Target, a DUF6415 family natural product biosynthesis protein from Streptomyces: MPFFPHTGNTGGGLTAHPRTAPPPSPSIHHLIREAADLDQRLPPIERVHALIARLYCYISVTATELESYANTLPSGNPARVRTLAAVRSARHRLAPGSGNGYISAITYTQGLARAARQLLPHHAQLPHTREHH

Starting binder, a nanobody numbered sequentially along its chain: QVQLVESGGGLVQAGGSLRLSCTASGYISSNSPMAWYRQAPGKERELVAAILGPKTKLYADSVKGRFTISRDNTKNTVSLQMDSLKPEDTAVYYCNAATKESGSLRVYDFWGQGTQVTVSS

The predicted pose of the binder on its target:
């Protein structure tokens, strides 16, 4: 993930902040793995916060998409029930926030990674656009 | 496509205030985090503040108590109120949005062009 700018020394090439086209971006699997490595890598808090934002994005946007999909299903459909339960669980994990310290930020990040992992089995229910992975 | 346009940068004396604004064009979900990053000469870009959800904000330790991030979802605008500015806050400030397309497993970052903030002693 080219989150940090590679410096602007690449011959008038890409700046660290793409302006028009989205750059290649990490999949949720990469973000979950990065979260799992936090205890070993111990990156600066700013890197932990950036990871939090990306995990939060995946979880919050996906939860809304899953809720919309589940609400198209008949009442009593087992997929609707399971999907809405997963949405509630994921949203609950978003709520606490990162706290005020490094350890609490790591803990929160790992909780977000677990929430993202728990949403993955439900992801196949969503309509897909064709895109690079 | 999302395009982000920053405004509000400039030259200010130490102890002064500035308010940065960033407006997103195109669709951005109210669930998509928006953030401000900054990059000083010779340093790596660092997260300054993020607003993830209605009650979830992140701040770099160096700006806590001095900077306030806020968001107006009806205008797709994120703002950074910067008070008690110090020369160490001198940097290019970049607006960021993290989002995903429907059904995607990928999170995309969009960046503005940046706005210069210079704090003189």
């Amino acid at each position: 993930m080219p989150f940090f700018p590679h410096t602007g020394n690449t011959g008038g090439g890409l700046t660290a902040h793409p302006r028009t086209a989205p750059p290649p971006s990490p999949s949720i699997h990469h973000l979950i793995r990065e979260a799992a490595d936090l205890d070993q890598r111990l990156p600066p808090i700013e890197r932990v916060h950036a990871l939090i934002a990306r995990l939060y994005c995946y979880i919050s946007v996906t939860a809304t998409e899953l809720e919309s999909y589940a609400n198209t299903l008949p009442s009593g459909n087992p997929a609707r029930v399971r999907t809405l339960a997963a949405v509630r669980s994921a949203r609950h994990r978003l709520a606490p926030g990162s706290g005020n310290g490094y350890i609490s930020a790591i803990t929160y990040t790992q909780g977000l990674a677990r929430a993202a992992r728990q949403l993955l089995p439900h992801h196949a229910q969503l309509p897909h656009t064709r895109e690079h992975h | 496509q999302v395009q982000l346009v920053e405004s509000g940068g400039g030259l200010v004396q130490a102890g002064g205030s500035l308010r940065l604004s960033c407006t997103a064009s195109g669709y951005i979900s109210s669930n998509s985090p928006m953030a401000w990053y900054r990059q000083a000469p010779g340093k790596e870009r660092e997260l300054v503040a993020a607003i993830l959800g209605p009650k979830t904000k992140l701040y770099a330790d160096s700006v806590k108590g001095r900077f306030t991030i806020s968001r107006d979802n009806t205008k797709n605008t994120v703002s950074l109120q910067m008070d008690s500015l110090k020369p160490e806050d001198t940097a290019v400030y970049y607006c960021n949005a993290a989002t995903k397309e429907s059904g995607s497993l990928r999170v995309y970052d969009f960046w503005g062009q940046g706005t210069q903030v210079t704090v003189s002693s």

The site centers on a helical stretch of the target running from I45 to E65. There, nonpolar and aromatic residues such as A53, Y56, C57, Y58 and V61 lie among the charged R54 and E65. The binder's CDR1 and CDR2 loops meet this face, while CDR3 also reaches the target's S25 to I28 segment and H123. All structures and binding effects described here are computed, and none has been measured.

The first mutant is N31L/L52H/N96S/S102R. Binder N31 hydrogen-bonds to target S60 and T64, and binder L52 rests on target A53 and Y56; the other two contribute little contact. This mutant scores below the starting design. The nanobody docks differently, with its H52 against target D39 and L42. A polar histidine may suit the original nonpolar patch poorly, though the mutations cannot be separated.

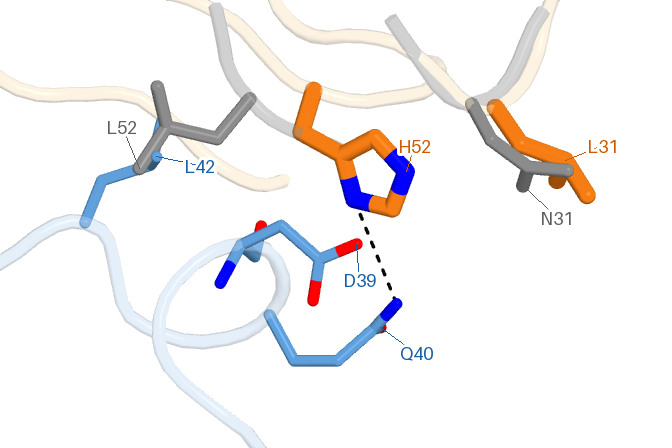
L52H and N31L near target D39, Q40 and L42, with the old binder laid onto the new pose, old side chains gray, new ones orange and target residues blue. In every panel, a dashed line is a polar contact in that particular model; the description keeps to bonds found in a majority of the models.

G103L/V107T/Y108M/F110Y alters CDR3. Binder G103 bonds through its backbone to target H123, V107 nestles among target L31, R54, C57 and Y58, and the two aromatics lie against target S25 and P22. Binding is predicted to diminish greatly, and no reliable placement emerges. One possible cost is putting threonine's hydroxyl into valine's largely nonpolar niche.

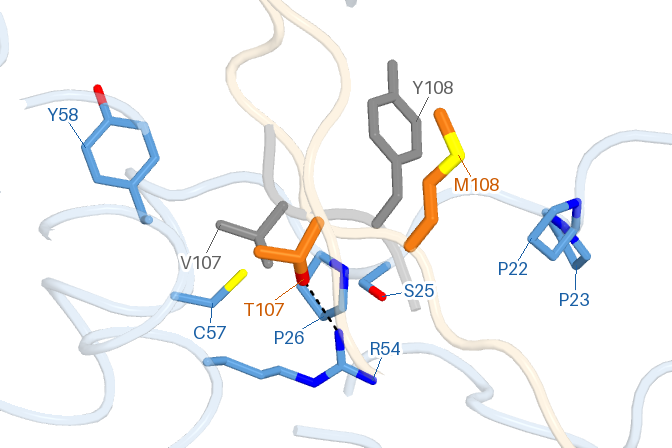
V107T and Y108M with target S25, P26, R54, C57 and Y58.

In L58V/L105I, the first leucine touches target H49 and I52, and the second touches target I28, Y58 and H123. The mutant is far less likely to bind, by the model. The pose shifts, the valine no longer reaches target I52, and the isoleucine keeps its backbone bond to target I28 but leaves Y58 and H123. Both replacements branch close to the backbone, which may cost them leucine's reach.

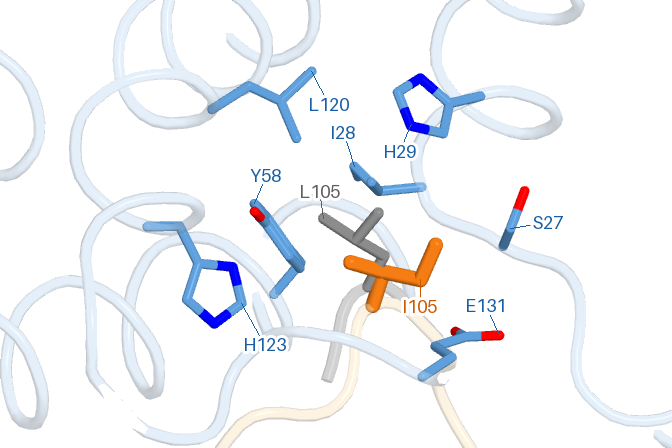
L105I with target S27, I28, Y58 and H123.

S102R/Y108E replaces a serine that grazes target E65 and P127 and a tyrosine that leans on target S25. It scores above the start and becomes the best design so far, so both mutations carry forward. Binder R102 lies against target E65, while E108 only brushes S25. A positive side chain beside a glutamate could help, although no salt bridge appears and neither mutation is isolated.

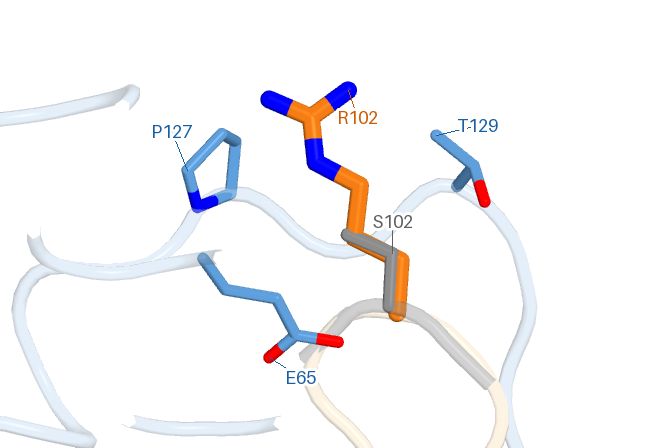
S102R with target E65, P127 and T129.

K100S/R106D removes two positive charges. Binder K100 lies along target Y58 and V61, hydrogen-bonds to T62 and forms a salt bridge with E65; binder R106 bonds to the backbone of target S25. This mutant scores far below the best design so far, and the complex cannot be placed with confidence. Serine is probably too short to cover Y58 and V61, and aspartate cannot donate arginine's hydrogen bond.

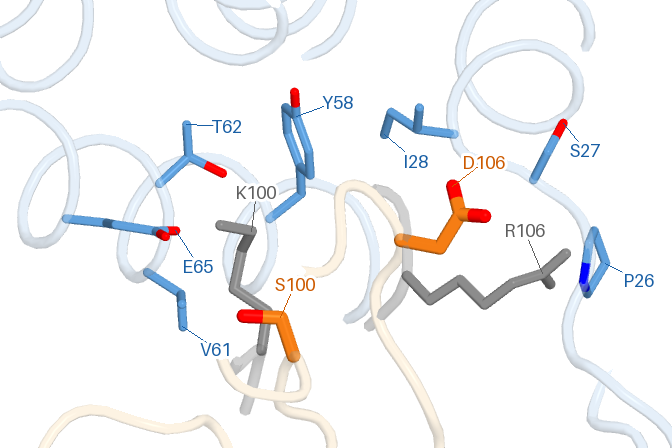
K100S and R106D with target S27, Y58, V61, T62 and E65.

S32N/E101D/R102K/S104P changes the arginine against target E65 and three residues at the fringe of the interface. The model makes it much less likely to bind. Binder K102 only skims E65, D101 and P104 make no lasting contact, and the pose moves. Proline restricts the backbone, so it may distort CDR3 even from a position that hardly meets the target.

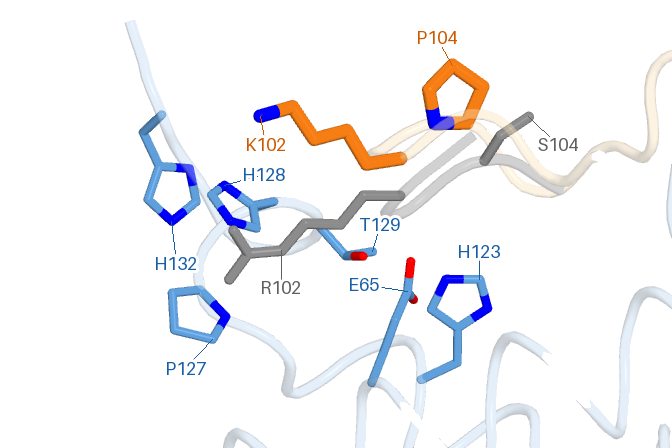
R102K and S104P with target E65, H123, P127 and H128.

N31L/D109E changes the asparagine bonded to target S60 and T64 and the aspartate paired with target R54. Predicted binding is essentially unchanged, and neither mutation is kept. In a shifted pose, binder L31 retains the backbone bond to S60 and leans on T64, while E109 preserves the salt bridge. The substitutes may be near equivalents, or their effects may cancel.

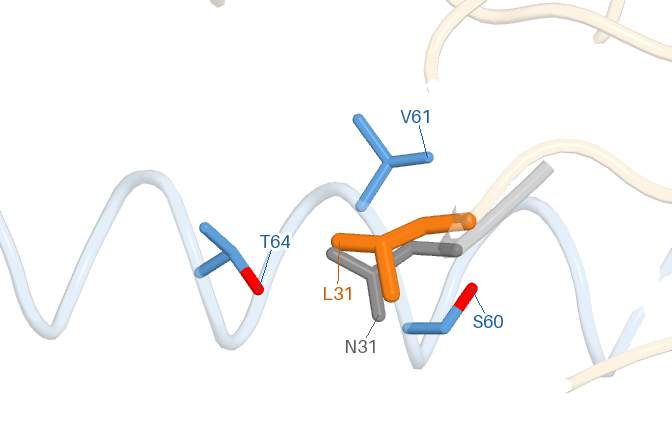
N31L with target S60, V61 and T64.

With L52I/S104N, the leucine on target A53 and Y56 changes along with a serine that skims target Y58, H123 and H128. The result scores far below the best design so far. The isoleucine keeps those neighbors and adds target I52, but the pose shifts and binder N31 loses its bonds to target S60 and T64. Side-chain shape at binder position 52 may help set how the whole nanobody sits.

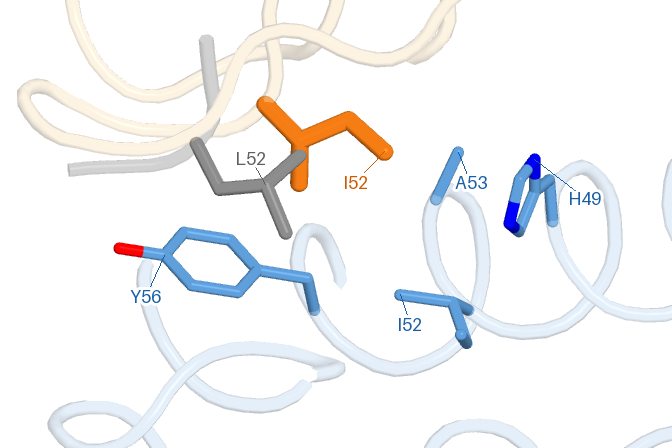
L52I with target H49, I52, A53 and Y56.

Next comes N31Y/L58I/Y59F/G103V. Binder N31 meets target S60 and T64, L58 meets target H49 and I52, Y59 grazes H49, and the G103 backbone now bonds to target E65 and H123. The combination is predicted to diminish binding. Binder Y31 stays on S60 and T64, but I58 loses target I52, as valine did, and V103 trades the backbone bonds for contact with target H128. Either loss could be responsible.

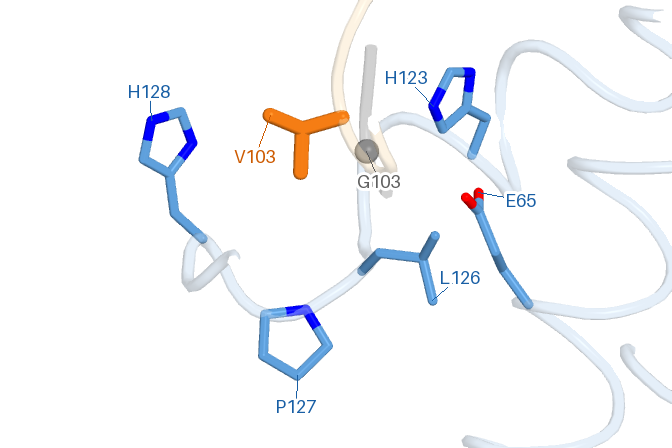
G103V with target E65, H123 and H128.

K100L/E101S/R106E/D109E alters the binder's lysine on target Y58, V61, T62 and E65, a glutamate grazing E65, the arginine bonded to target S25 and the aspartate paired with target R54. By the model, binding becomes far less likely. Binder L100 still covers Y58 and V61, without the polar bonds, and E109 keeps its salt bridge. Binder E106 loses the S25 bond, and this second setback with an acid there suggests that negative charge is unwelcome.

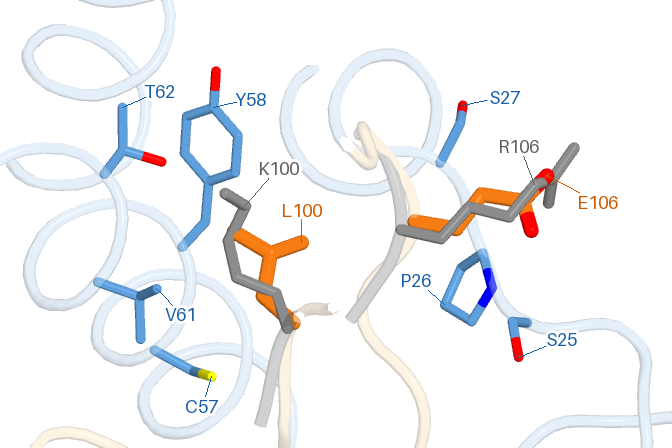
K100L and R106E with target S25, P26, S27, Y58 and V61.

G103H/R106T replaces the glycine bonded to target E65 and H123 and the arginine bonded to target S25. It scores about level with the best design so far and is not carried forward. Binder H103 touches target L126 and H128 and bonds to the P127 backbone, while T106 rests on S25. Binder R102 gains bonds to target H123 and P127, so new contacts plausibly offset the lost ones.

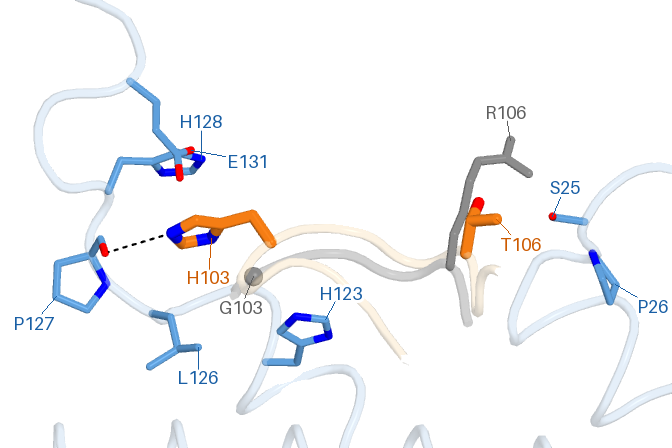
G103H and R106T with target S25, L126, P127 and H128.

L52F/G103T pairs changes to the leucine on target A53 and Y56 and that same glycine. A large drop in binding is predicted. Binder F52 adds contact with target I52, but the pose shifts and binder L47 leaves target A50. Binder T103 touches target H128 without glycine's backbone bonds. The ring may be too bulky for its spot, though the threonine could also contribute.

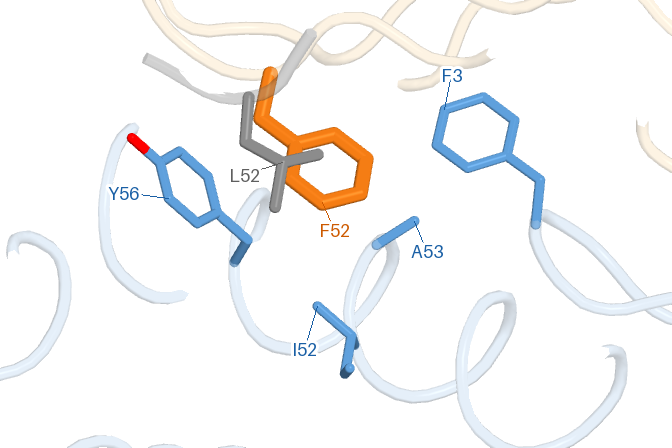
L52F with target I52, A53 and Y56.

G103T/D109E again alters the glycine bonded to target E65 and H123, now with the aspartate facing target R54. This mutant scores below the best design so far. Binder T103 turns to target H128, T129 and E131, and the salt bridge survives, but binder V107 loses its backbone bond to target P26. Since D109E appeared in an earlier mutant that scored level, suspicion leans toward threonine constraining the loop.

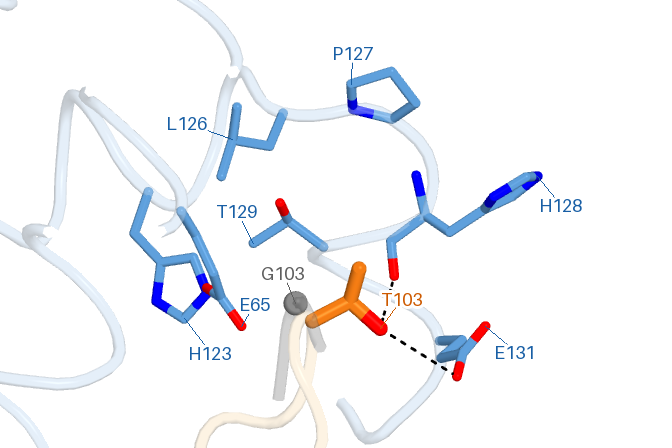
G103T with target H128, T129 and E131.

N31L/T56I replaces the asparagine on target S60 and T64 and a threonine that just brushes target Y56. The pair is predicted to boost binding, and both mutations enter the best design so far. Binder L31 keeps the S60 backbone bond and spreads over target V61 and T64, while binder I56 reaches target G97. Added nonpolar contact is a likely reason. N31L brought no gain alongside D109E, so its partner seems to matter.

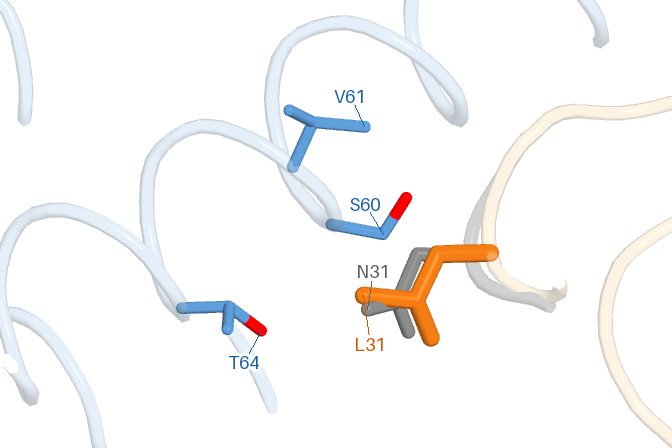
N31L with target S60, V61 and T64.

L52Y/L58V/R102N/R106K changes the binder leucines on target A53 and Y56 and on target H49 and I52, plus the arginines beside target E65 and S25. The model rates it less likely to bind. The tyrosine gains target I52 as the valine loses it, N102 meets E65 without a positive charge, and K106 lacks the bond to S25. Several small losses may add up.

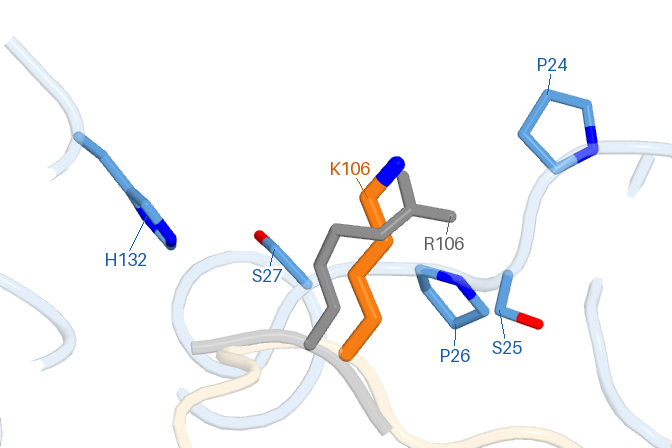
R106K with target S25, P26 and S27.

P33R/L52I/L105R/V107I alters nonpolar contacts in all three loops. Binder P33 and L52 cover target A53, Y56 and C57, while binder L105 and V107 lie against target I28, C57, Y58 and their neighbors. The mutant scores far below the best design so far and has no dependable docking arrangement. Long, charged arginines probably fit these snug positions poorly, although L52I also featured in an earlier large drop.

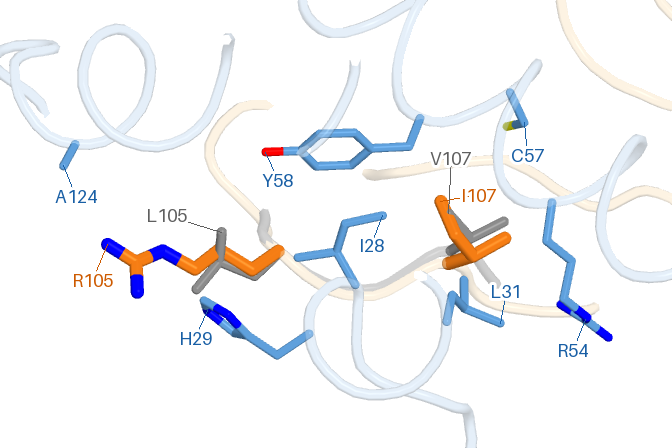
V107I and L105R with target I28, R54, C57 and Y58.

In G53N/A98L/T99I/K100L, the glycine grazes target Y56, the alanine touches target C57, the threonine skims it, and the lysine spans target Y58, V61, T62 and E65. This mutant is more likely to bind, by the model, and all four mutations join the best design so far. Binder N53 hydrogen-bonds to target Y56, L98 extends over target A53, R54 and C57, and I99 stays peripheral. Binder L100 keeps Y58 and V61, so the lysine's salt bridge is dispensable in this setting. Fuller coverage of the helix may explain the gain.

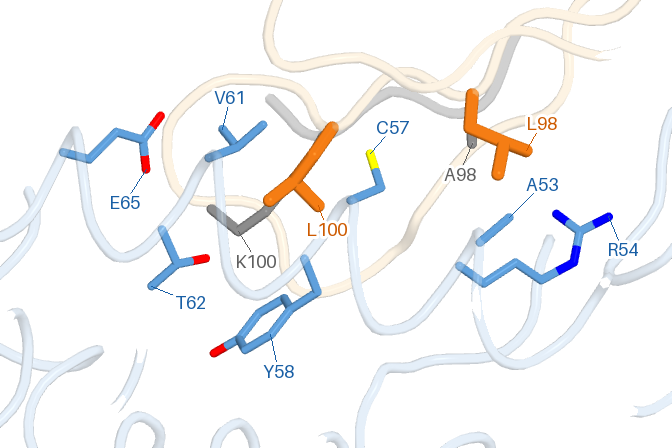
K100L and A98L with target A53, R54, C57, Y58 and V61.

L98V/L105I changes the leucine over target A53, R54 and C57 and the one against target I28 and H123. Predicted binding stays about the same, and neither mutation is retained. The pose shifts, V98 loses A53, and I105 exchanges H123 for target S27, while binder V107 regains its backbone bond to target P26. This tolerance hints that L58V mattered more in the earlier L58V/L105I mutant, though the surrounding sequence differs.

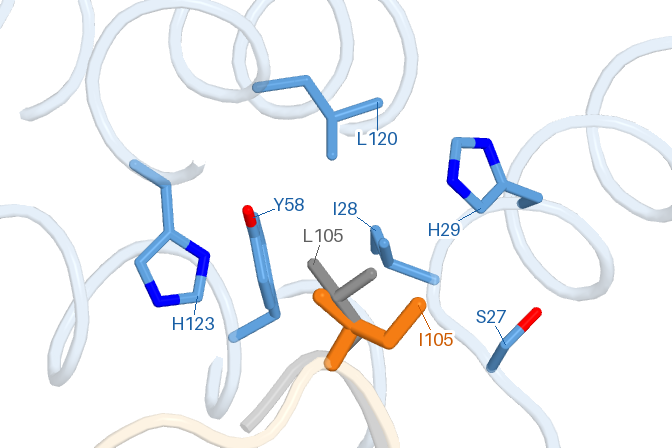
L105I with target S27, I28 and H123.

The best design overall carries N31L/G53N/T56I/A98L/T99I/K100L/S102R/Y108E. It scores far above the start, and its interface is predicted with confidence.

Final sequence: QVQLVESGGGLVQAGGSLRLSCTASGYISSLSPMAWYRQAPGKERELVAAILNPKIKLYADSVKGRFTISRDNTKNTVSLQMDSLKPEDTAVYYCNALILERGSLRVEDFWGQGTQVTVSS

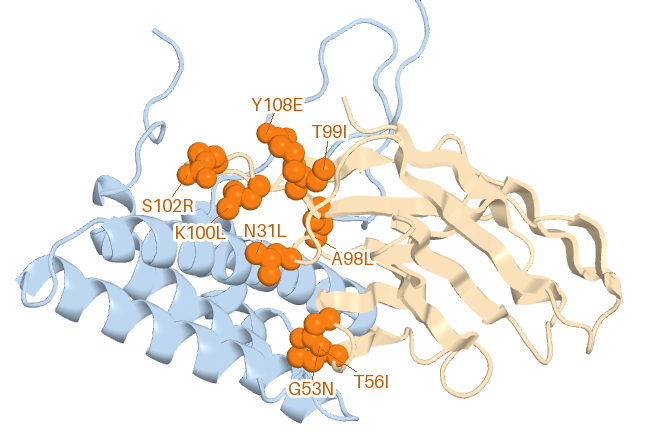
The whole final complex, with the target pale blue, the binder pale orange and side chains that differ from the start as orange spheres.

For this target, the predictions favor nonpolar coverage of the helix from H49 to T64, supplied by leucines at binder positions 31, 52, 58, 98 and 100 together with P33 and V107. Every mutant replacing binder L52 or L58 scores lower, whereas position 98 can accept valine. Around this core, the favored design places binder N53 by target Y56, I56 by target G97, R102 by target E65 and an acid at 109 by target R54. Binder positions 105 to 107 hold the target's S25 to I28 segment through hydrogen bonds to its loop and backbone, with leucine or isoleucine at 105 and arginine or threonine at 106. Position 103 does best as glycine or histidine.

The predictions disfavor acids at binder position 106, serine at 100, proline at 104, valine or threonine at 103, and charged or polar replacements at 33, 105 and 107. Because every mutation was tried in combination, these preferences remain inferences, firmest where they recur across mutants.